A binder for this site on the SiaC family regulatory phosphoprotein domain-containing protein from Bacteroidota faces a mixed chemical problem: it must cover hydrophobic side chains on a mostly helical surface while accommodating the acidic and basic groups around them. All structures and binding outcomes here are computed rather than measured.

Target sequence: MESILIEATHSTPAINFNMDGRLMIEGRSLPEDVNKFYKPLIEWIVKLAAESVKMDINLEYLNSASSKKLLELLRIMDANSRIKSLIVNWHYEEGDDDSLEMGQIFEEVLNRAIFHYHEYAEAA

Starting minibinder, 69 residues: SDEELLEKLAALIAKKSKELPEAMERYIENGIGQNEEELREVQSLGRIVKPSTILFNMFREDEIKAAQQ

Co-folded model of the target and the binder:
């Protein structure tokens, strides 16, 4: 099992998935083919063996199809009993109520993931 | 299966949808334009219901397609 590193584009986020359970997704998610972009990430998450997972999510834009895929990724980890600690660091820009509240929806429908919300300042 | 997820999404939608008329009534009763906190509550409830409903529909559609196999 190998770590995943994907560079961001204007329409797809940066990905840094480490085998030790440190996961990051950052940028904008509106790929033309959402299934194609997220399929290898979902397959990787299914195989993750780390017992402690901390995922940093910082998405300045997240379309509906991507939000479904992101929730699927989180649900797989939330249901995986080998993962003893699942922490989600949800980063959002000041004033971005849509992003903050998407994180809160995810937190509400997951069973045990612990969410920490990190507000950052608007770019001047 | 996605049954538990759909139940949780439906419960969230139902709860917020019930709260929205009450929040709107309070906003109107206290004077439109005079209680920004009540307006923020109405807006927040709407911002939760819409994306939750979209997610519910997307996952429900997947279940329907799987059952047709």
């Amino acid at each position: 099992m190998e770590s995943i590193l994907i560079e961001a584009t204007h329409s797809t986020p940066a990905i840094n998935f480490n085998m030790d359970g440190r996961l990051m997704i950052e940028g904008r998610s509106l790929p033309e083919d959402v299934n194609k972009f997220y399929k290898p990430l979902i397959e990787w998450i299914v195989k993750l063996a780390a017992e402690s997972v901390k995922m940093d999510i910082n998405l300045e834009y997240l379309n509906s199809a991507s939000s479904k895929k992101l929730l699927e990724l989180l649900r797989i980890m939330d249901a995986n009993s080998r993962i003893k600690s699942l922490i989600v660091n949800w980063h959002y820009e000041e004033g971005d109520d849509d992003s903050l509240e998407m994180g809160q929806i995810f937190e509400e429908v997951l069973n045990r993931a612990i969410f920490h919300y990190h507000e950052y300042a608007e770019a001047a | 299966s996605d049954e538990e997820l759909l139940e949780k999404l439906a419960a969230l939608i139902a709860k917020k949808s019930k709260e929205l008329p009450e929040a709107m009534e309070r906003y109107i009763e206290n004077g439109i334009g005079q209680n920004e906190e009540e307006l923020r509550e109405v807006q927040s409830l709407g911002r939760i219901v819409k994306p939750s409903t979209i997610l519910f529909n997307m996952f429900r559609e997947d279940e329907i397609k799987a059952a047709q196999q």

The binder's first helix lies against target Ile105, Glu108 and Val109. Its second runs from target Asp97 and Glu101 across Ile105 to Lys68 and Glu72. All edits are to the binder.

## Variant 1: Phe59Trp

Q: What does Phe59Trp do in the second helix?

A: Predicted affinity falls. Both rings pack against target Lys68, Leu71 and Glu72, and tryptophan also reaches Arg75. These contacts do not explain the loss, though the larger ring may fit less comfortably.

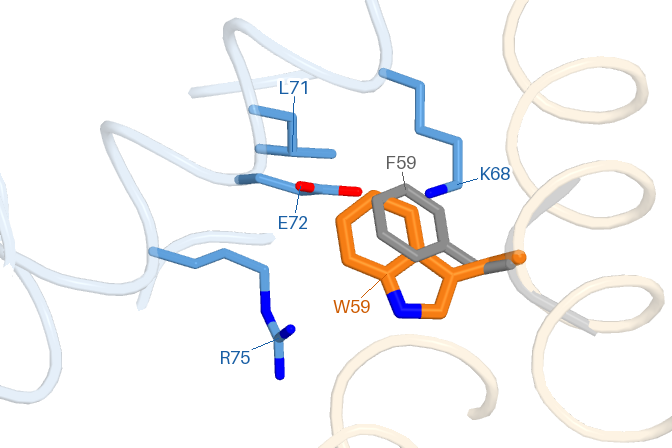
Phe59Trp, with the old side chain gray, the new one orange, and target Lys68, Leu71, Glu72 and Arg75 blue. The close-ups each come from a single predicted structure, whose polar contacts are dashed; the text goes by what most predictions agree on, which may be fewer bonds.

## Variant 2: Asp2Tyr

Q: How does Asp2Tyr fare in the N-terminal loop?

A: Predicted affinity rises, and the edit is kept. A salt bridge to target Arg75 gives way to packing against the same residue. An aromatic ring can cover arginine's flat face, which may be worth more than an exposed charge pair.

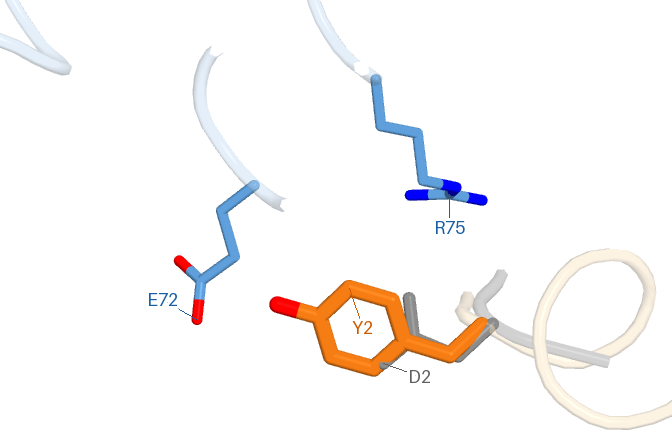
Asp2Tyr beside target Glu72 and Arg75.

## Variant 3: Glu4Met

Q: What follows from Glu4Met in the first helix?

A: Predicted affinity is about the same, so Glu4 stays. Glutamate hydrogen-bonds to target Asn111, whereas methionine only grazes it, suggesting that this bond contributes little.

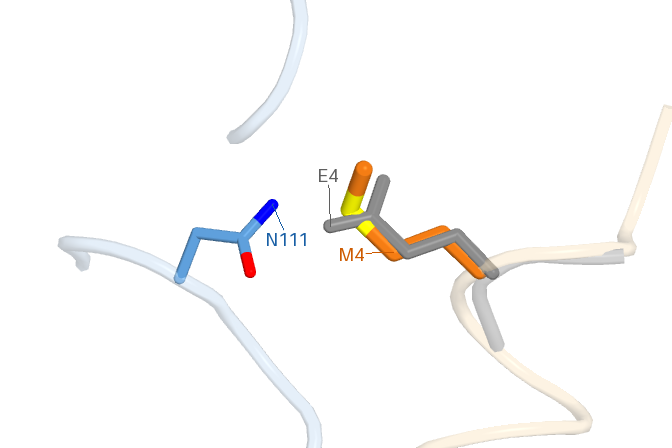
Glu4Met beside target Asn111.

## Variant 4: Ile48Thr

Q: How does the second helix take Ile48Thr?

A: The edit is computed to be strongly unfavorable. Isoleucine rests against target Glu101 and Ile105, while the threonine variant yields no reliable binding arrangement. A smaller, more polar side chain probably covers this patch poorly.

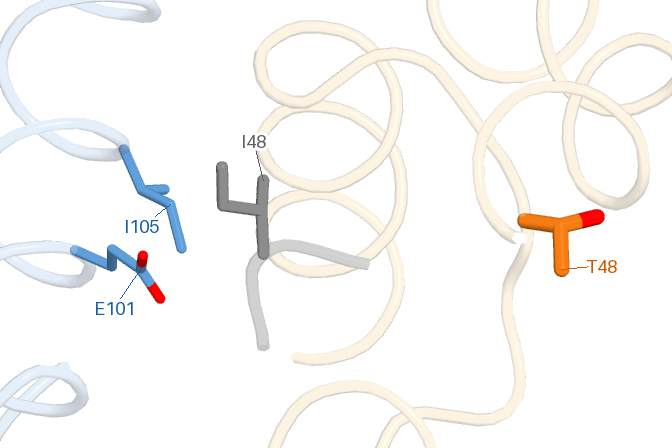
Ile48Thr overlaid on the earlier design's pose, with target Glu101 and Ile105.

## Variant 5: Lys8Tyr

Q: What happens with Lys8Tyr in the first helix?

A: Predicted affinity falls sharply. Lysine lies against target Val109 and hydrogen-bonds to Asn111. With tyrosine, the binder cannot be placed with confidence, perhaps because a rigid ring cannot mimic a flexible chain with a polar tip.

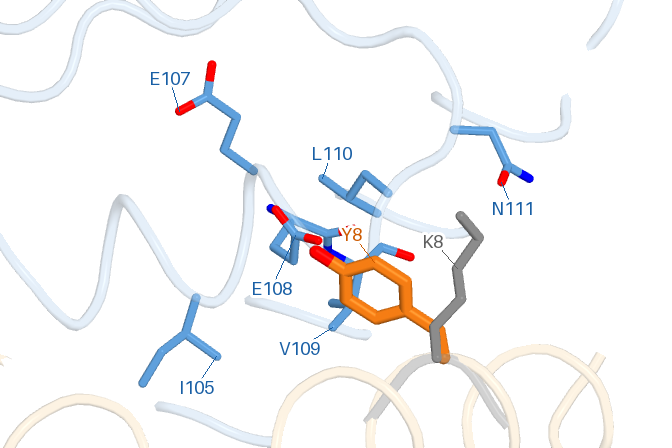
Lys8Tyr overlaid on the earlier design's pose, near target Glu108, Val109 and Asn111.

## Variant 6: Glu4Tyr

Q: How does Glu4Tyr compare with the best design so far?

A: It is computed to be roughly neutral and is set aside. In place of glutamate's bond to target Asn111, tyrosine bonds to the backbone of Val109 and Asn111 and touches Arg75.

Elsewhere, binder Tyr2 shifts from target Arg75 to Glu72, binder Ser1 loses its bond to target Arg75, and binder Leu5 leaves target Val109. Gains and losses plausibly cancel.

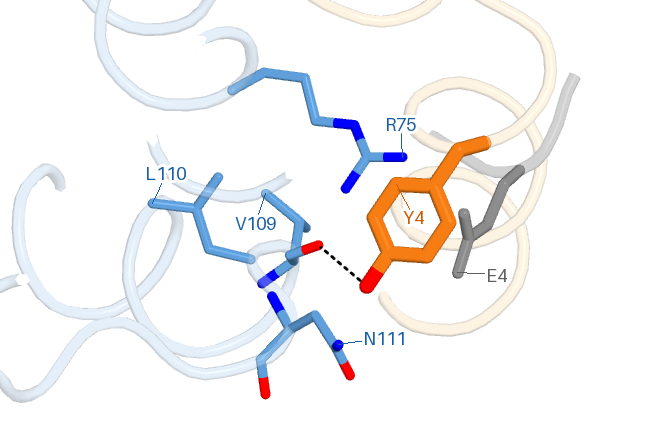
Glu4Tyr with target Arg75, Val109, Leu110 and Asn111.

## Variant 7: Leu9Phe

Q: What is the effect of Leu9Phe in the first helix?

A: The edit is computed to be favorable and joins Tyr2 in the best design so far. Leucine touches target Val109, while phenylalanine also reaches Leu71. The ring appears to bridge hydrophobic residues on two target helices.

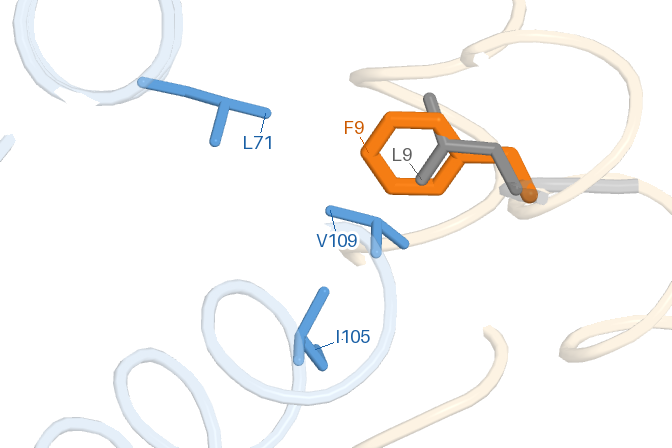
Leu9Phe among target Leu71, Ile105 and Val109.

## Variant 8: Tyr2Asp

Q: With binder Phe9 present, what does the reversal Tyr2Asp do?

A: Predicted affinity falls, so Tyr2 remains. Here tyrosine lies against target Arg75 and hydrogen-bonds to Glu72, whereas aspartate offers only the Arg75 salt bridge. This supports the earlier preference for the ring.

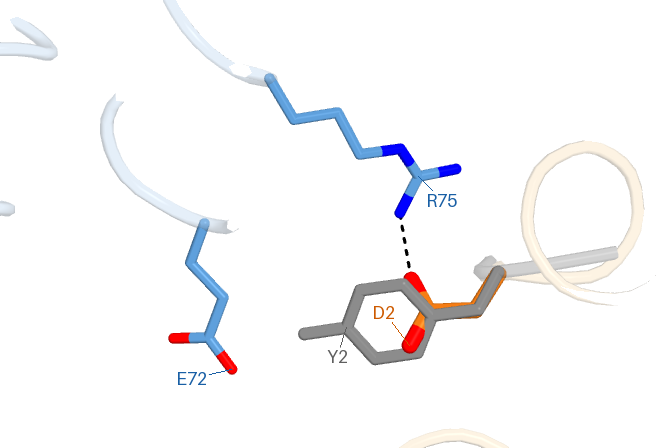
Tyr2Asp beside target Glu72 and Arg75.

## Variant 9: Arg47Lys

Q: What comes of Arg47Lys, which keeps a positive charge in the second helix?

A: Predicted affinity falls steeply. Arginine packs against and forms salt bridges with both target Asp97 and Glu101. Lysine retains only the Asp97 bridge, and a new contact between binder Phe9 and target Ile105 does not compensate. Arginine's broad guanidinium group seems better able to span both acids.

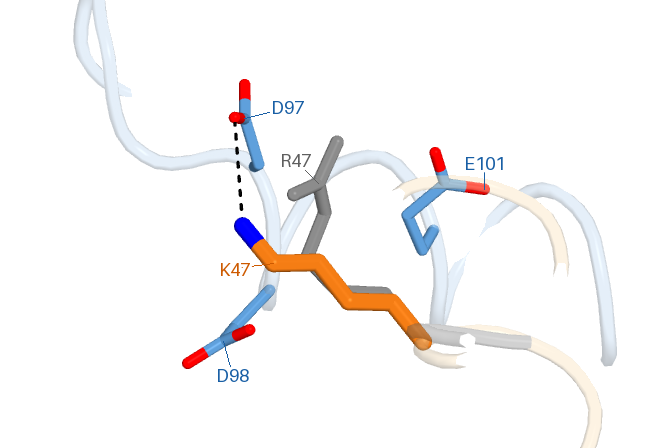
Arg47Lys with target Asp97, Asp98 and Glu101.

## Variant 10: Arg47Trp

Q: How does a large aromatic side chain, Arg47Trp, fare here?

A: It is computed to be highly unfavorable. No dependable model of the complex emerges. Tryptophan cannot replace the salt bridges to target Asp97 and Glu101, and its bulk may also interfere.

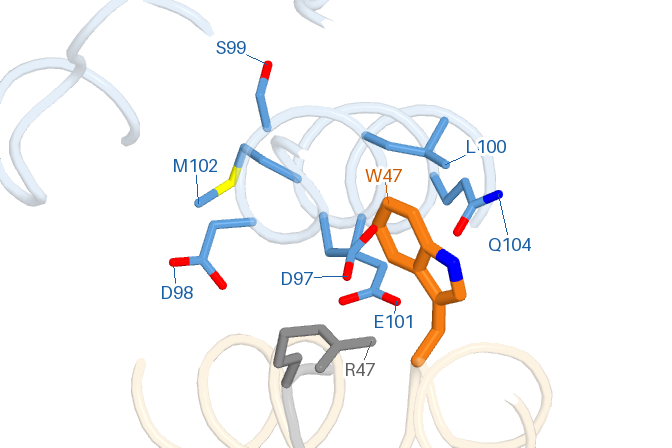
Arg47Trp overlaid on the earlier design's pose, near target Asp97, Asp98, Glu101 and Met102.

## Variant 11: Arg47Met

Q: What about the long, flexible side chain of Arg47Met?

A: Predicted affinity falls by a wide margin. Methionine touches target Asp97 and Asp98, but both salt bridges and the Glu101 contact disappear. Packing alone seems insufficient on this acidic patch.

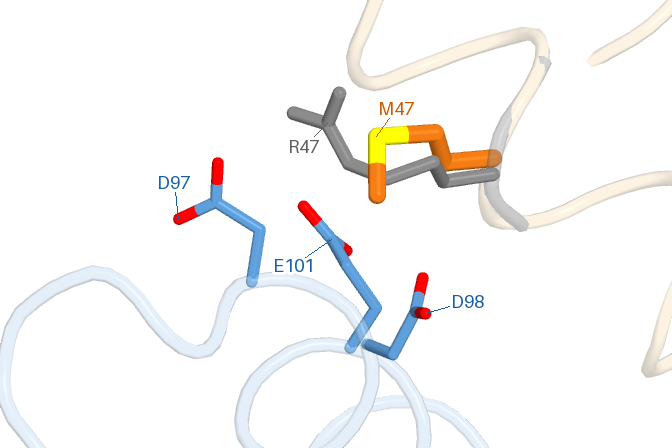
Arg47Met with target Asp97, Asp98 and Glu101.

## Variant 12: Arg47Tyr

Q: What happens when Arg47Tyr introduces a ring with a hydroxyl?

A: The edit is computed to be very unfavorable, and Arg47 stays. The variant's placement is too uncertain to assign contacts. A neutral hydroxyl is presumably a poor substitute for arginine's pairing with target Asp97 and Glu101.

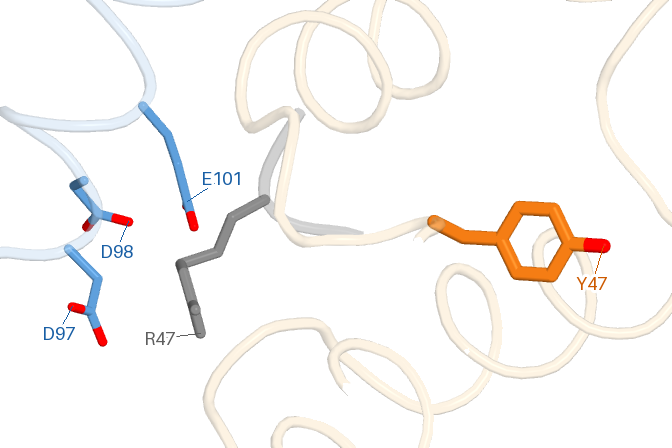
Arg47Tyr overlaid on the earlier design's pose, with target Asp97, Asp98 and Glu101.

## Variant 13: Pro51Lys

Q: One helical turn along, what does Pro51Lys do?

A: Predicted affinity rises, and the edit is carried forward. Proline touches only target Ile105. Lysine keeps that contact, lies along Asp98 and Met102, and forms salt bridges with Asp98 and Glu101. Binder Leu55 also reaches target Met102, while binder Arg47 loses its packing against target Asp97.

Lysine's hydrocarbon stem and charged tip appear to suit this mixed surface. Removing proline may also steady the helix, but this variant cannot separate the effects.

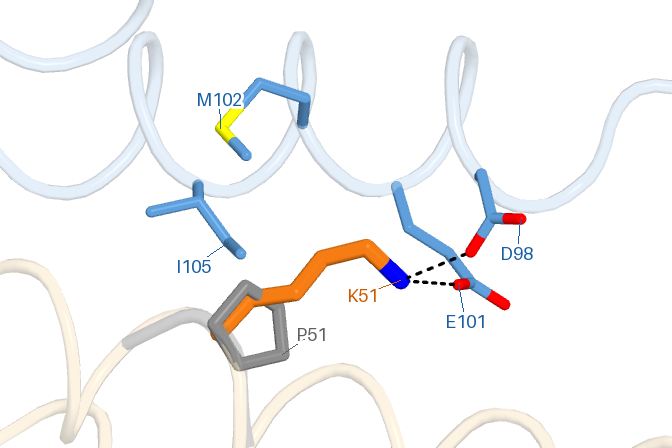
Pro51Lys with target Asp98, Glu101, Met102 and Ile105.

## Variant 14: Phe59Tyr

Q: What does adding a hydroxyl through Phe59Tyr change?

A: Predicted affinity holds about steady, and Phe59 is retained. Tyrosine preserves the packing against target Lys68, Leu71 and Glu72, adding hydrogen bonds to the Lys68 backbone and to Glu72. Losses may offset these: binder Glu4 no longer bonds to target Asn111, and binder Leu55 leaves target Ser67 and Met102.

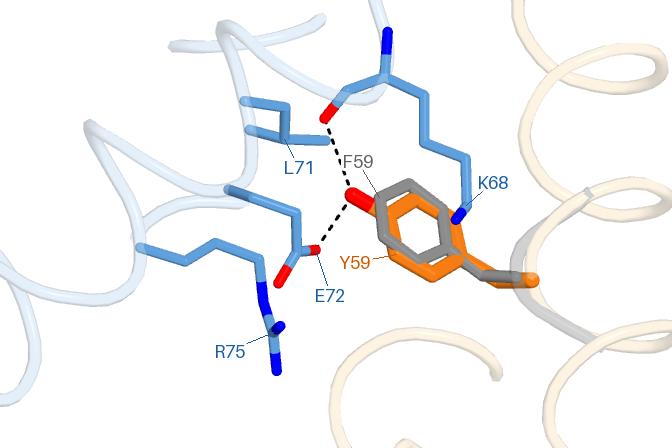
Phe59Tyr with target Lys68, Leu71, Glu72 and Arg75.

## Variant 15: Ser1Ala

Q: How does Ser1Ala play out at the N-terminus?

A: It is computed to be about neutral and is not adopted. Both residues hydrogen-bond to target Arg75 through their backbone, which likely explains why the swap matters little.

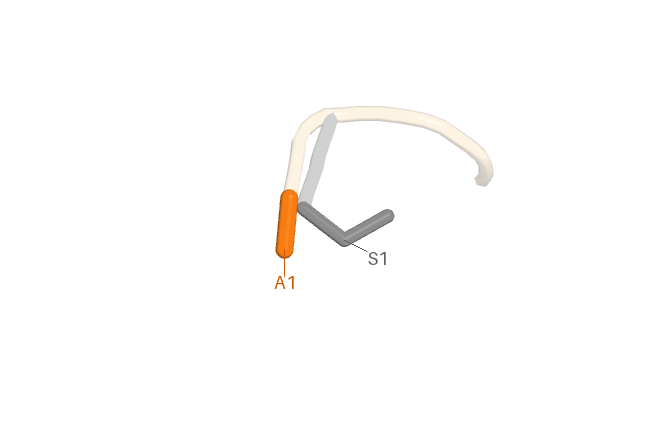
Ser1Ala, with no target residue close enough to be drawn.

## Variant 16: Phe9Met

Q: What results when Phe9Met exchanges a ring for a flexible chain?

A: Predicted affinity is essentially unchanged, so Phe9 stays. Methionine keeps the contact with target Val109 but loses Leu71, and binder Leu55 loses target Met102. Binder Leu5 now reaches target Leu71, possibly making up the difference.

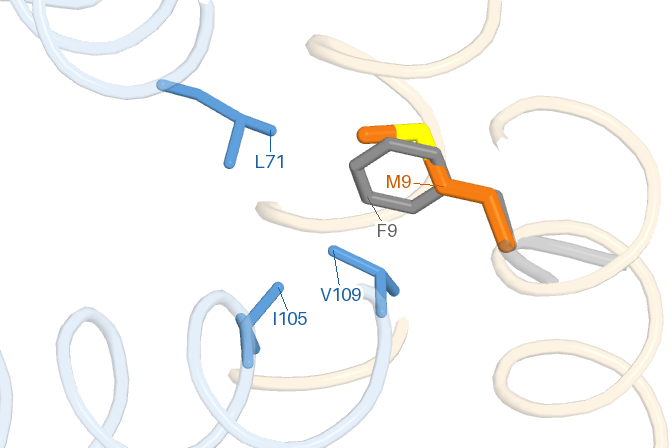
Phe9Met among target Leu71, Ile105 and Val109.

## What the predictions favor

The overall best design combines Asp2Tyr, Leu9Phe and Pro51Lys. Its interface is modelled with confidence, and its predicted affinity is far above that of the start.

Final sequence: SYEELLEKFAALIAKKSKELPEAMERYIENGIGQNEEELREVQSLGRIVKKSTILFNMFREDEIKAAQQ

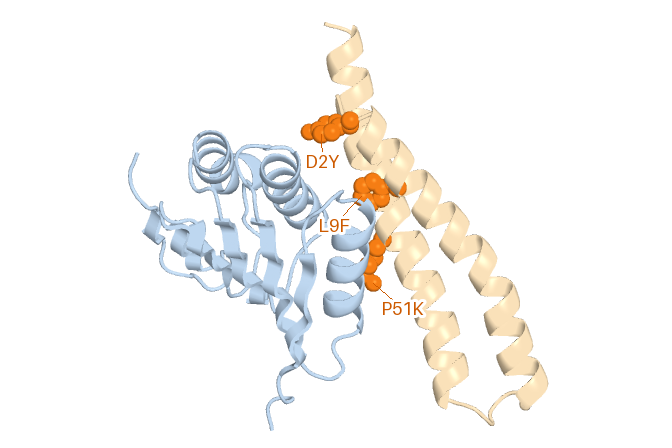
The final complex, with the target pale blue, the binder pale orange, and side chains that differ from the start as orange spheres.

At the target's acidic patch of Asp97, Asp98 and Glu101, the predictions favor long, positive binder side chains: arginine at 47 and lysine at 51. On the hydrophobic surface, they favor binder Ile48 against target Ile105, and phenylalanine or methionine at binder position 9 against target Val109. Around the edges, they favor binder Lys8 by target Val109 and Asn111, binder Tyr2 against target Arg75, and phenylalanine or tyrosine at binder position 59. Binder positions 1 and 4 tolerate the edits tried.

The predictions argue against replacing binder Arg47, even with lysine, and against threonine at 48, tyrosine at 8, tryptophan at 59 or aspartate at 2. Extra hydrogen bonds bring no clear predicted gain in the variants that also lose contacts elsewhere, so each edit is best judged across the whole interface.